Target sequence (a GP-PDE domain-containing protein, or possibly one domain of it): MTTRIRHPYLDHPGPIAFAHRGGAADGLENTTLQFRRAVEAGYRYIETDVHTTADGRLVAFHDSTLDRVTDGAGRIADLPWQEVRHARVAGKEPVPLFEELLETFPEVRWNVDLKAESSLHPFLDLIERTRAWDRVCVGSFSEARVVRAQRLAGPRLATSYGTRGVLNLRLRSWGVPAALRGSAVAAQVPESQSGIQVVDHRFVRTAHARGLQVHVWTVNEPERMHRLLDLGVDGIMTDHIDTLRKVMEERGVWV

Starting minibinder, 83 residues: MKFKFSSSSLLELKRKLFRKLVKFAKDFIKNFRSRHGDGDDDDDDDDDDDDDDDIAYFKDAIKAFLENVSDGDALDKLLKALQ

The predicted pose of the binder on its target:
Amino acid sequence: MTTRIRHPYLDHPGPIAFAHRGGAADGLENTTLQFRRAVEAGYRYIETDVHTTADGRLVAFHDSTLDRVTDGAGRIADLPWQEVRHARVAGKEPVPLFEELLETFPEVRWNVDLKAESSLHPFLDLIERTRAWDRVCVGSFSEARVVRAQRLAGPRLATSYGTRGVLNLRLRSWGVPAALRGSAVAAQVPESQSGIQVVDHRFVRTAHARGLQVHVWTVNEPERMHRLLDLGVDGIMTDHIDTLRKVMEERGVWV
Amino acid sequence: MKFKFSSSSLLELKRKLFRKLVKFAKDFIKNFRSRHGDGDDDDDDDDDDDDDDDIAYFKDAIKAFLENVSDGDALDKLLKALQ
Repeated sequence: MTTRIRHPYLDHPGPIAFAHRGGAADGLENTTLQFRRAVEAGYRYIETDVHTTADGRLVAFHDSTLDRVTDGAGRIADLPWQEVRHARVAGKEPVPLFEELLETFPEVRWNVDLKAESSLHPFLDLIERTRAWDRVCVGSFSEARVVRAQRLAGPRLATSYGTRGVLNLRLRSWGVPAALRGSAVAAQVPESQSGIQVVDHRFVRTAHARGLQVHVWTVNEPERMHRLLDLGVDGIMTDHIDTLRKVMEERGVWV
Repeated sequence: MKFKFSSSSLLELKRKLFRKLVKFAKDFIKNFRSRHGDGDDDDDDDDDDDDDDDIAYFKDAIKAFLENVSDGDALDKLLKALQ
């Protein structure tokens, strides 16, 4: 477990608990209030998503548009921050600037999903300016974006595999001679996909043989959390932050 | 050693595996992207190109794998894992 610490971001005793969008089950995903709730529940790792406003401000938000979870409307990339800041998640909580989250929660390590290519350079500029390299890990479905982030930032940036890397790892665990390339430090994967198991003993063993951590998303049921911890996964991302803490306490692995 | 599979039976097993592994890869690519996306693909203009390139890459890798495997028991175990 601890021997797979390829970046200071991963330096944690035992399996990692991630609050997915801060704990999305509470209906206040990606808000400062929800992130504070996760921190108060003892979480040191929070997963979030980022987009960039038209005037270059990086916000914590999942969708490309404001419409689904806020009272606002429109594409974040087409709106200036001064308009985005007036939108309210669940009619209540503002969309936070990611820069402010780094400052507000200095003990939090962030797992950041880069939702759009337009956020890559603003994100890297922010991390450079704030010196937060040890506190972030970047993922994206786009392997090309992950590789580009690795090239631009070098080994100081922790990254997880994109789609190609994860699928190569799954196939390699079955004996398909798929190449495992790049400097990613983790595979962040669903437990199963389309009725086919992704995370099993072979997958975990193959990842660990390559020095990769395995983080599983999004896991909300206690029996699945227990099963995954039995398999030796290195982290679990959940919408149900109290549930995961309780499971990990019962197993003696909550830190 | 061909204890459990004739040459035509092995070829049929390989064809079945190819279809299932390619389907798995396609479904994985779509659903993995769904977790990261909100269904608005217009925000990242290179998303569709990445999917096509990934599908082509995995088809080639799976084909090469199956062409070079003669162990019918190992292939049958893999088929069962894909059920």

The site ran from a helical patch on the target (Thr163, Arg164, Leu167, Leu171, Trp174) to a region around Phe141, Pro190, Gln193 and Trp217. The binder's first helix lay across both, its other two helices met the patch and an adjoining loop, and its aspartate-rich loop reached toward target Ser64 and Arg75. All structures and effects here were predicted, and no binding measurements were involved.

Step 1 combined F32R, D46E and F58N, and on a quick pass seemed to hurt predicted binding. In the binder's first helix, Phe32 had nestled among target Phe141, Thr163, Val166, Pro190 and Trp217, whereas arginine reached only Thr163. In the second helix, Asn58 kept just target Leu171 of the phenylalanine's partners. Glu46 in the loop no longer sat near the like charge of target Glu117, but losing two aromatic rings probably outweighed that relief.

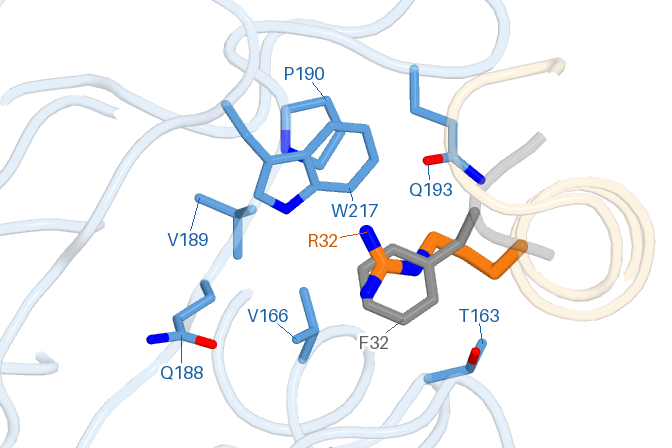
F32R among target Thr163, Pro190 and Trp217, with the old side chain in gray, the new one in orange and target residues in blue. Dashes in these pictures mark polar contacts in a single prediction; the discussion ignores those that don't recur across predictions.

Once L21Y, R33G and Y57F were introduced in step 2, the binder was predicted to be weaker. Binder Tyr21 still lay against target Trp174, and Phe57 against target Arg164. Gly33 all but lost target Phe141, and the binder shifted. Glycine removes packing surface and tends to loosen a helix, which may have contributed.

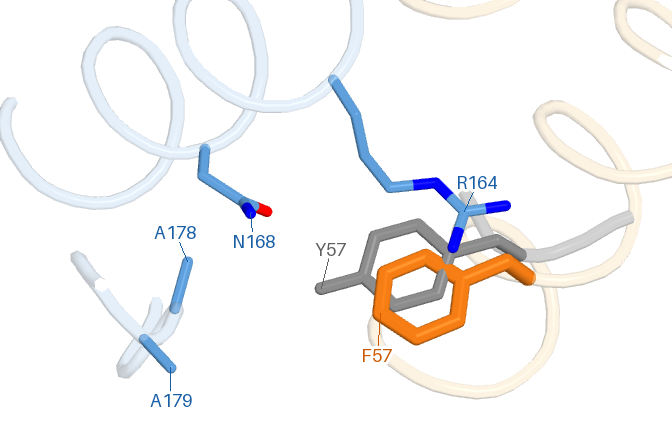
Y57F near target Arg164, Asn168 and Ala179.

The step 3 binder, with I29D, R35L and G37L, was a weaker predicted hit than the parent sequence. Binder Ile29 had covered target Thr163 and Leu167, but aspartate, a poor partner for a leucine, kept only Thr163. Binder Leu35 preserved the contact with target Trp217, while Leu37 at the start of the loop merely grazed the target.

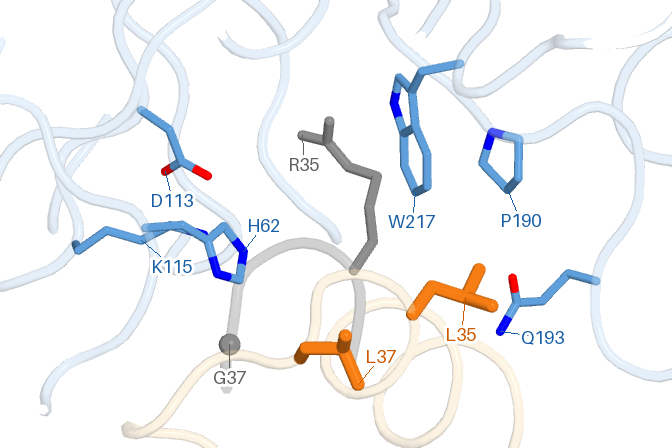
R35L and G37L near target His62, Lys115 and Trp217.

Step 4 tried I29N, D43N and D44L, which appeared to hurt modelled binding. Binder Asn29 also let go of target Leu167, suggesting that this position needed a nonpolar side chain. The loop edits removed salt bridges to target Arg75 and Arg145 and a hydrogen bond to target Ser64, with nothing steady in their place.

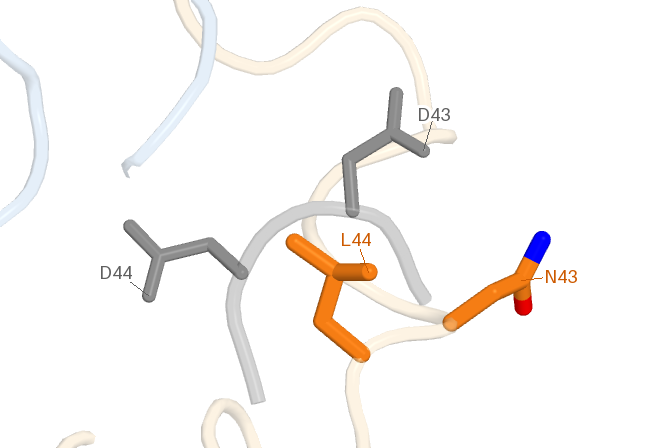
D43N and D44L, with the old binder laid onto the new pose and no target residue close enough to draw.

With F32Y, R33E and R35D in step 5, the binder became tighter in the prediction. Binder Tyr32 kept target Phe141, Thr163 and Pro190, gave up Gly162, Val166 and Trp217, and reached Gln193. Binder Glu33 stayed against target Phe141. Binder Asp35 traded packing on target Trp217 for a hydrogen bond to target Gln193, and binder His36 switched its hydrogen bonding to that same glutamine. This polar cluster plausibly explained the gain, though no edit was isolated. All three were carried into the new parent sequence.

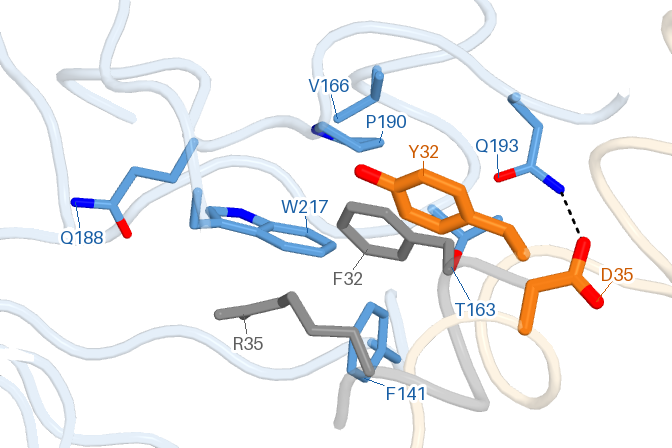
F32Y and R35D around target Phe141, Pro190, Gln193 and Trp217.

The step 6 binder, carrying F28Y, D43L and F65Y, was a far weaker predicted hit. Binder Tyr28 kept the phenylalanine's contacts with target Thr163, Val166, Leu167 and Gln193 and added Pro190. Binder Tyr65 added target Pro177, and position 43 was marginal before and after. Binder Tyr32 lost target Gln193, but the contacts hardly explained so large a drop. A hydroxyl may have been unwelcome in the largely nonpolar surroundings of position 28.

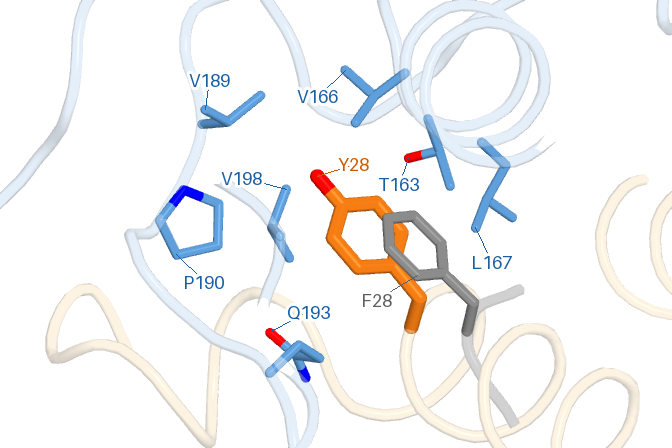
F28Y among target Thr163, Val166, Leu167 and Pro190.

Step 7 brought Y32F, E33L and D38S, and seemed to hurt predicted binding badly. Binder Phe32 exchanged target Gln193 for Trp217, while Leu33 stayed on target Phe141. Binder Asp38 had formed a salt bridge with target Arg21 and a hydrogen bond with target His62, and serine made neither. The binder moved, and its His36 lost the bond to target Gln193, so two polar anchors were weakened together.

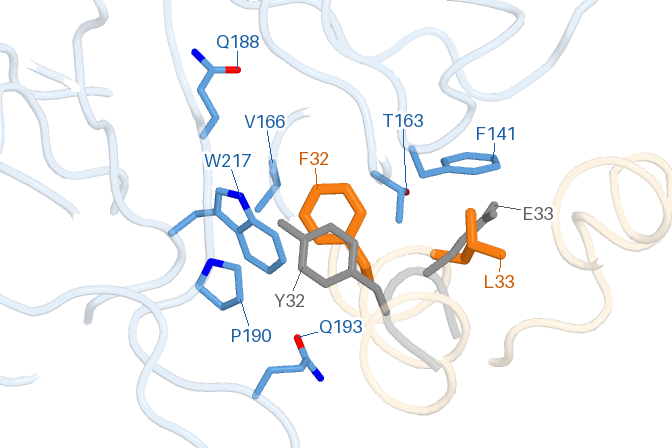
Y32F and E33L beside target Phe141, Gln193 and Trp217.

Once D50E, I62R and A64I were introduced in step 8, the binder was expected to be much weaker, and it could not be placed reliably on the target. Binder Asp50 had had no steady partner, and Ile62 and Ala64 had only brushed target Val176 and Pro177. Such slight contacts did not explain the loss, although the two helix edits might have disturbed the binder's own fold.

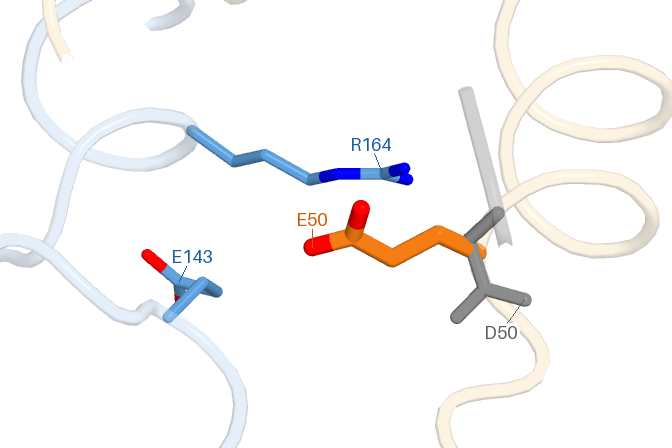
D50E near target Glu143 and Arg164.

The step 9 binder, with D46S, F58K and A81L, was a predicted hit comparable to the parent sequence, which was retained. Binder Lys58 still lay along target Leu167 and Leu171 and added a hydrogen bond to Asn168. Its long carbon chain probably stood in for the ring in a way the short asparagine had not. Binder Ser46 and Leu81 made little or no contact.

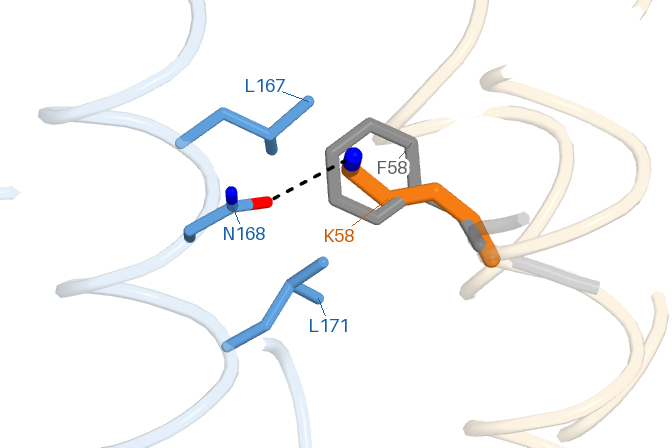
F58K beside target Leu167, Asn168 and Leu171.

A quick pass on A25L, D38F and D46Q in step 10 predicted poorer binding. Binder Leu25 touched target Leu167, as alanine had, and Gln46 found no partner. Binder Phe38 still rested on target His62 but could supply neither the hydrogen bond to it nor the salt bridge to target Arg21, a likely cost.

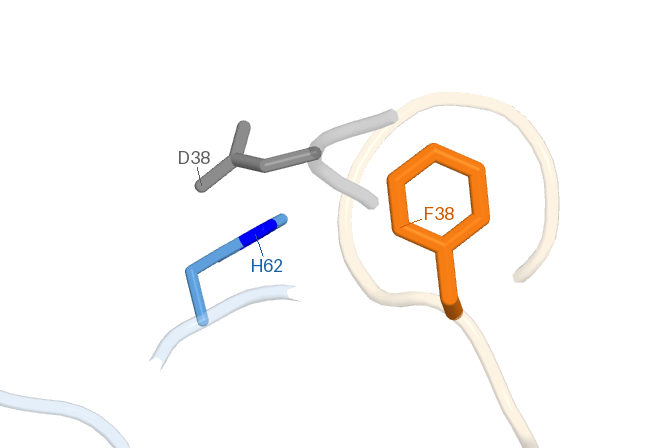
D38F beside target His62, with the old binder laid onto the new pose.

After E33L, D42Y and D54Y in step 11, the binder was modelled as weaker. Binder Leu33 kept target Phe141. Binder Tyr42 left target Ser64 and Arg75 for Lys115 and Phe141, and binder Tyr54 swapped a salt bridge with target Arg164 for broader packing and a hydrogen bond to Asn168. The pose changed, and binder Tyr32 and Asp35 both lost target Gln193, which the new aromatic contacts apparently did not repay.

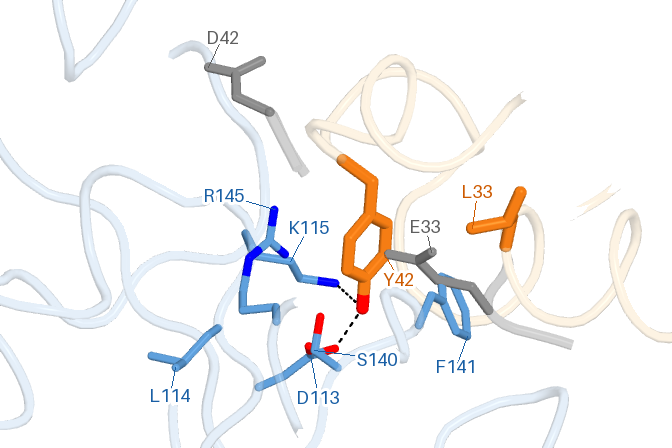
D42Y and E33L near target Lys115, Phe141 and Arg145, with the old binder laid onto the new pose.

The step 12 binder, with E33K, D54E and I62E, was a far weaker predicted hit. Binder Lys33 scarcely reached target Phe141, Glu54 lost the salt bridge to target Arg164 despite keeping its charge, and Glu62 made no steady contact. The binder slid, parting its Leu21 from target Trp174. As in step 8, a charge at binder position 62 accompanied a large loss.

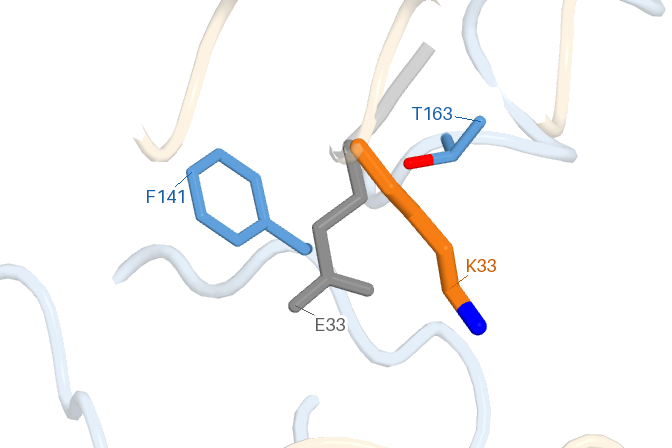
E33K near target Phe141 and Thr163.

Step 13 applied Y32P, D38G and D51V, and seemed to hurt computed binding. Binder Pro32 kept target Phe141 and Thr163 but lost Pro190 and Gln193, and proline probably strained the helix too. Binder Asp35 lost its hydrogen bond, Gly38 gave up target Arg21 and His62, and Val51 had no steady partner.

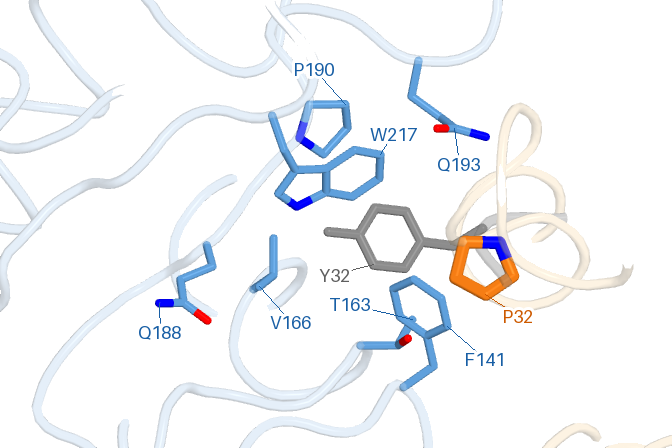
Y32P among target Phe141, Thr163, Pro190 and Gln193.

Once E33D, Y57F and F65I were introduced in step 14, the binder was predicted to be far weaker, with no dependable placement on the target. In the parent sequence, binder Glu33 had met target Phe141, Tyr57 had hydrogen-bonded to the backbone of target Ala179, and Phe65 had covered target Gly175 and Val176. Phenylalanine lacks the hydroxyl for that bond, and the other edits shortened their side chains, so any of the three could have mattered.

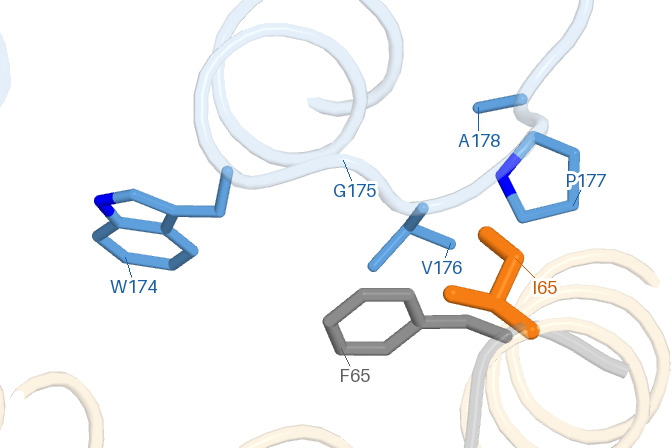
F65I beside target Gly175, Val176 and Pro177, with the variant laid onto the earlier design's pose.

The step 15 binder, with A25V, D38Y and D54A, was a comparable predicted hit, and the parent sequence stayed. Binder Val25 kept target Leu167. Binder Tyr38 lost the salt bridge but lay against target His62, Lys115 and Phe141 and hydrogen-bonded to Asp113, perhaps compensating as serine, phenylalanine and glycine had not. Binder Ala54 still touched target Arg164, suggesting that the salt bridge there was dispensable.

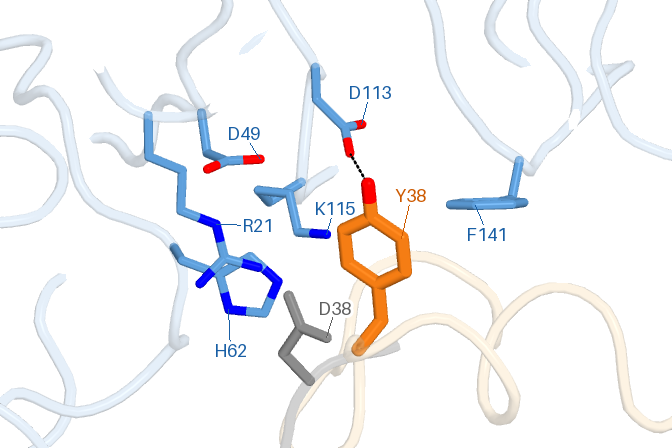
D38Y among target His62, Asp113, Lys115 and Phe141.

Step 16 combined F28Y, D46A and A64L, and appeared to hurt predicted binding severely. Binder Tyr28 kept the old contacts and added target Val198, but binder Tyr32 and His36 both lost target Pro190. Binder Ala46 and Leu64 held no steady contacts. Both tyrosine at 28 and a larger residue at 64 had appeared in earlier large losses, so the cause remained unclear.

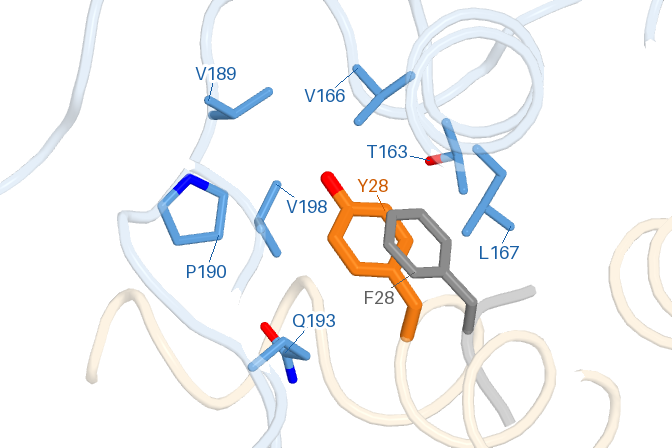
F28Y among target Val166, Leu167, Pro190 and Val198.

With K26R, F58Y and A61L in step 17, the binder became tighter in the prediction. Binder Tyr58 retained the ring's packing on target Leu167, Asn168 and Leu171 and added a hydrogen bond to Asn168. Binder Leu61 extended the alanine's contact with target Pro177 to Ala178, and binder Tyr32 gained target Trp217. Binder position 26 had no steady contact either way, making the second helix the likelier source of the gain. All three edits were kept.

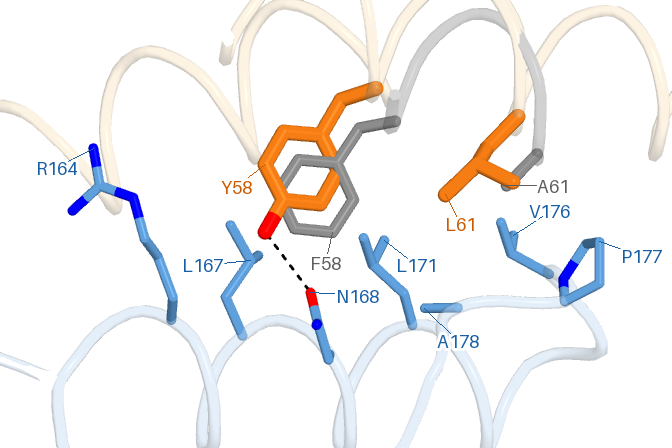
F58Y and A61L beside target Asn168, Leu171, Pro177 and Ala178.

The best design carried K26R, F32Y, R33E, R35D, F58Y and A61L. It was predicted to bind far better than the start, with a confidently modelled interface.

Final sequence: MKFKFSSSSLLELKRKLFRKLVKFARDFIKNYESDHGDGDDDDDDDDDDDDDDDIAYYKDLIKAFLENVSDGDALDKLLKALQ

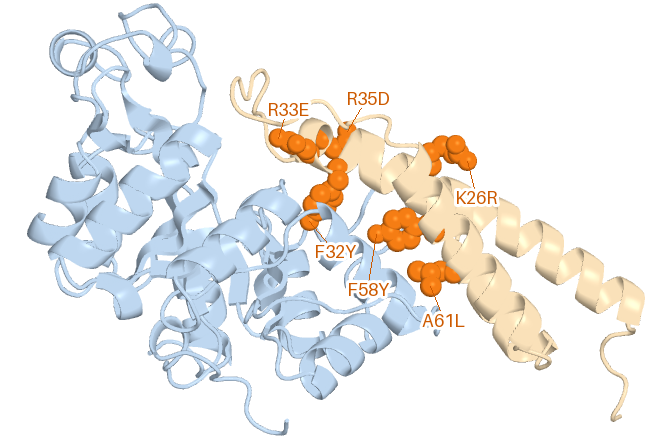
The whole final complex, with the target in pale blue, the binder in pale orange and side chains that differ from the start as orange spheres.

Overall, the predictions favored nonpolar cover of the target's Leu167 and Trp174 patch by binder Leu21, Phe24, Phe28, Ile29, Leu78 and Leu82. They favored an aromatic at binder position 32, with Tyr32, Asp35 and His36 gathered around target Gln193. Binder position 58 suited a side chain long enough to span target Leu167 and Leu171, ideally with a polar tip for Asn168, while binder Leu61 and Phe65 covered the target loop from Gly175 to Ala178. Binder position 38 fared best with a polar partner, as aspartate or tyrosine.

The predictions disfavored designs with tyrosine at binder position 28, small polar residues at 29, arginine or proline at 32, phenylalanine at 57, a charge at 62, added bulk at 64, or a replacement for Phe65. Every edit was tested alongside others, so these were inferences from recurring patterns and modelled contacts.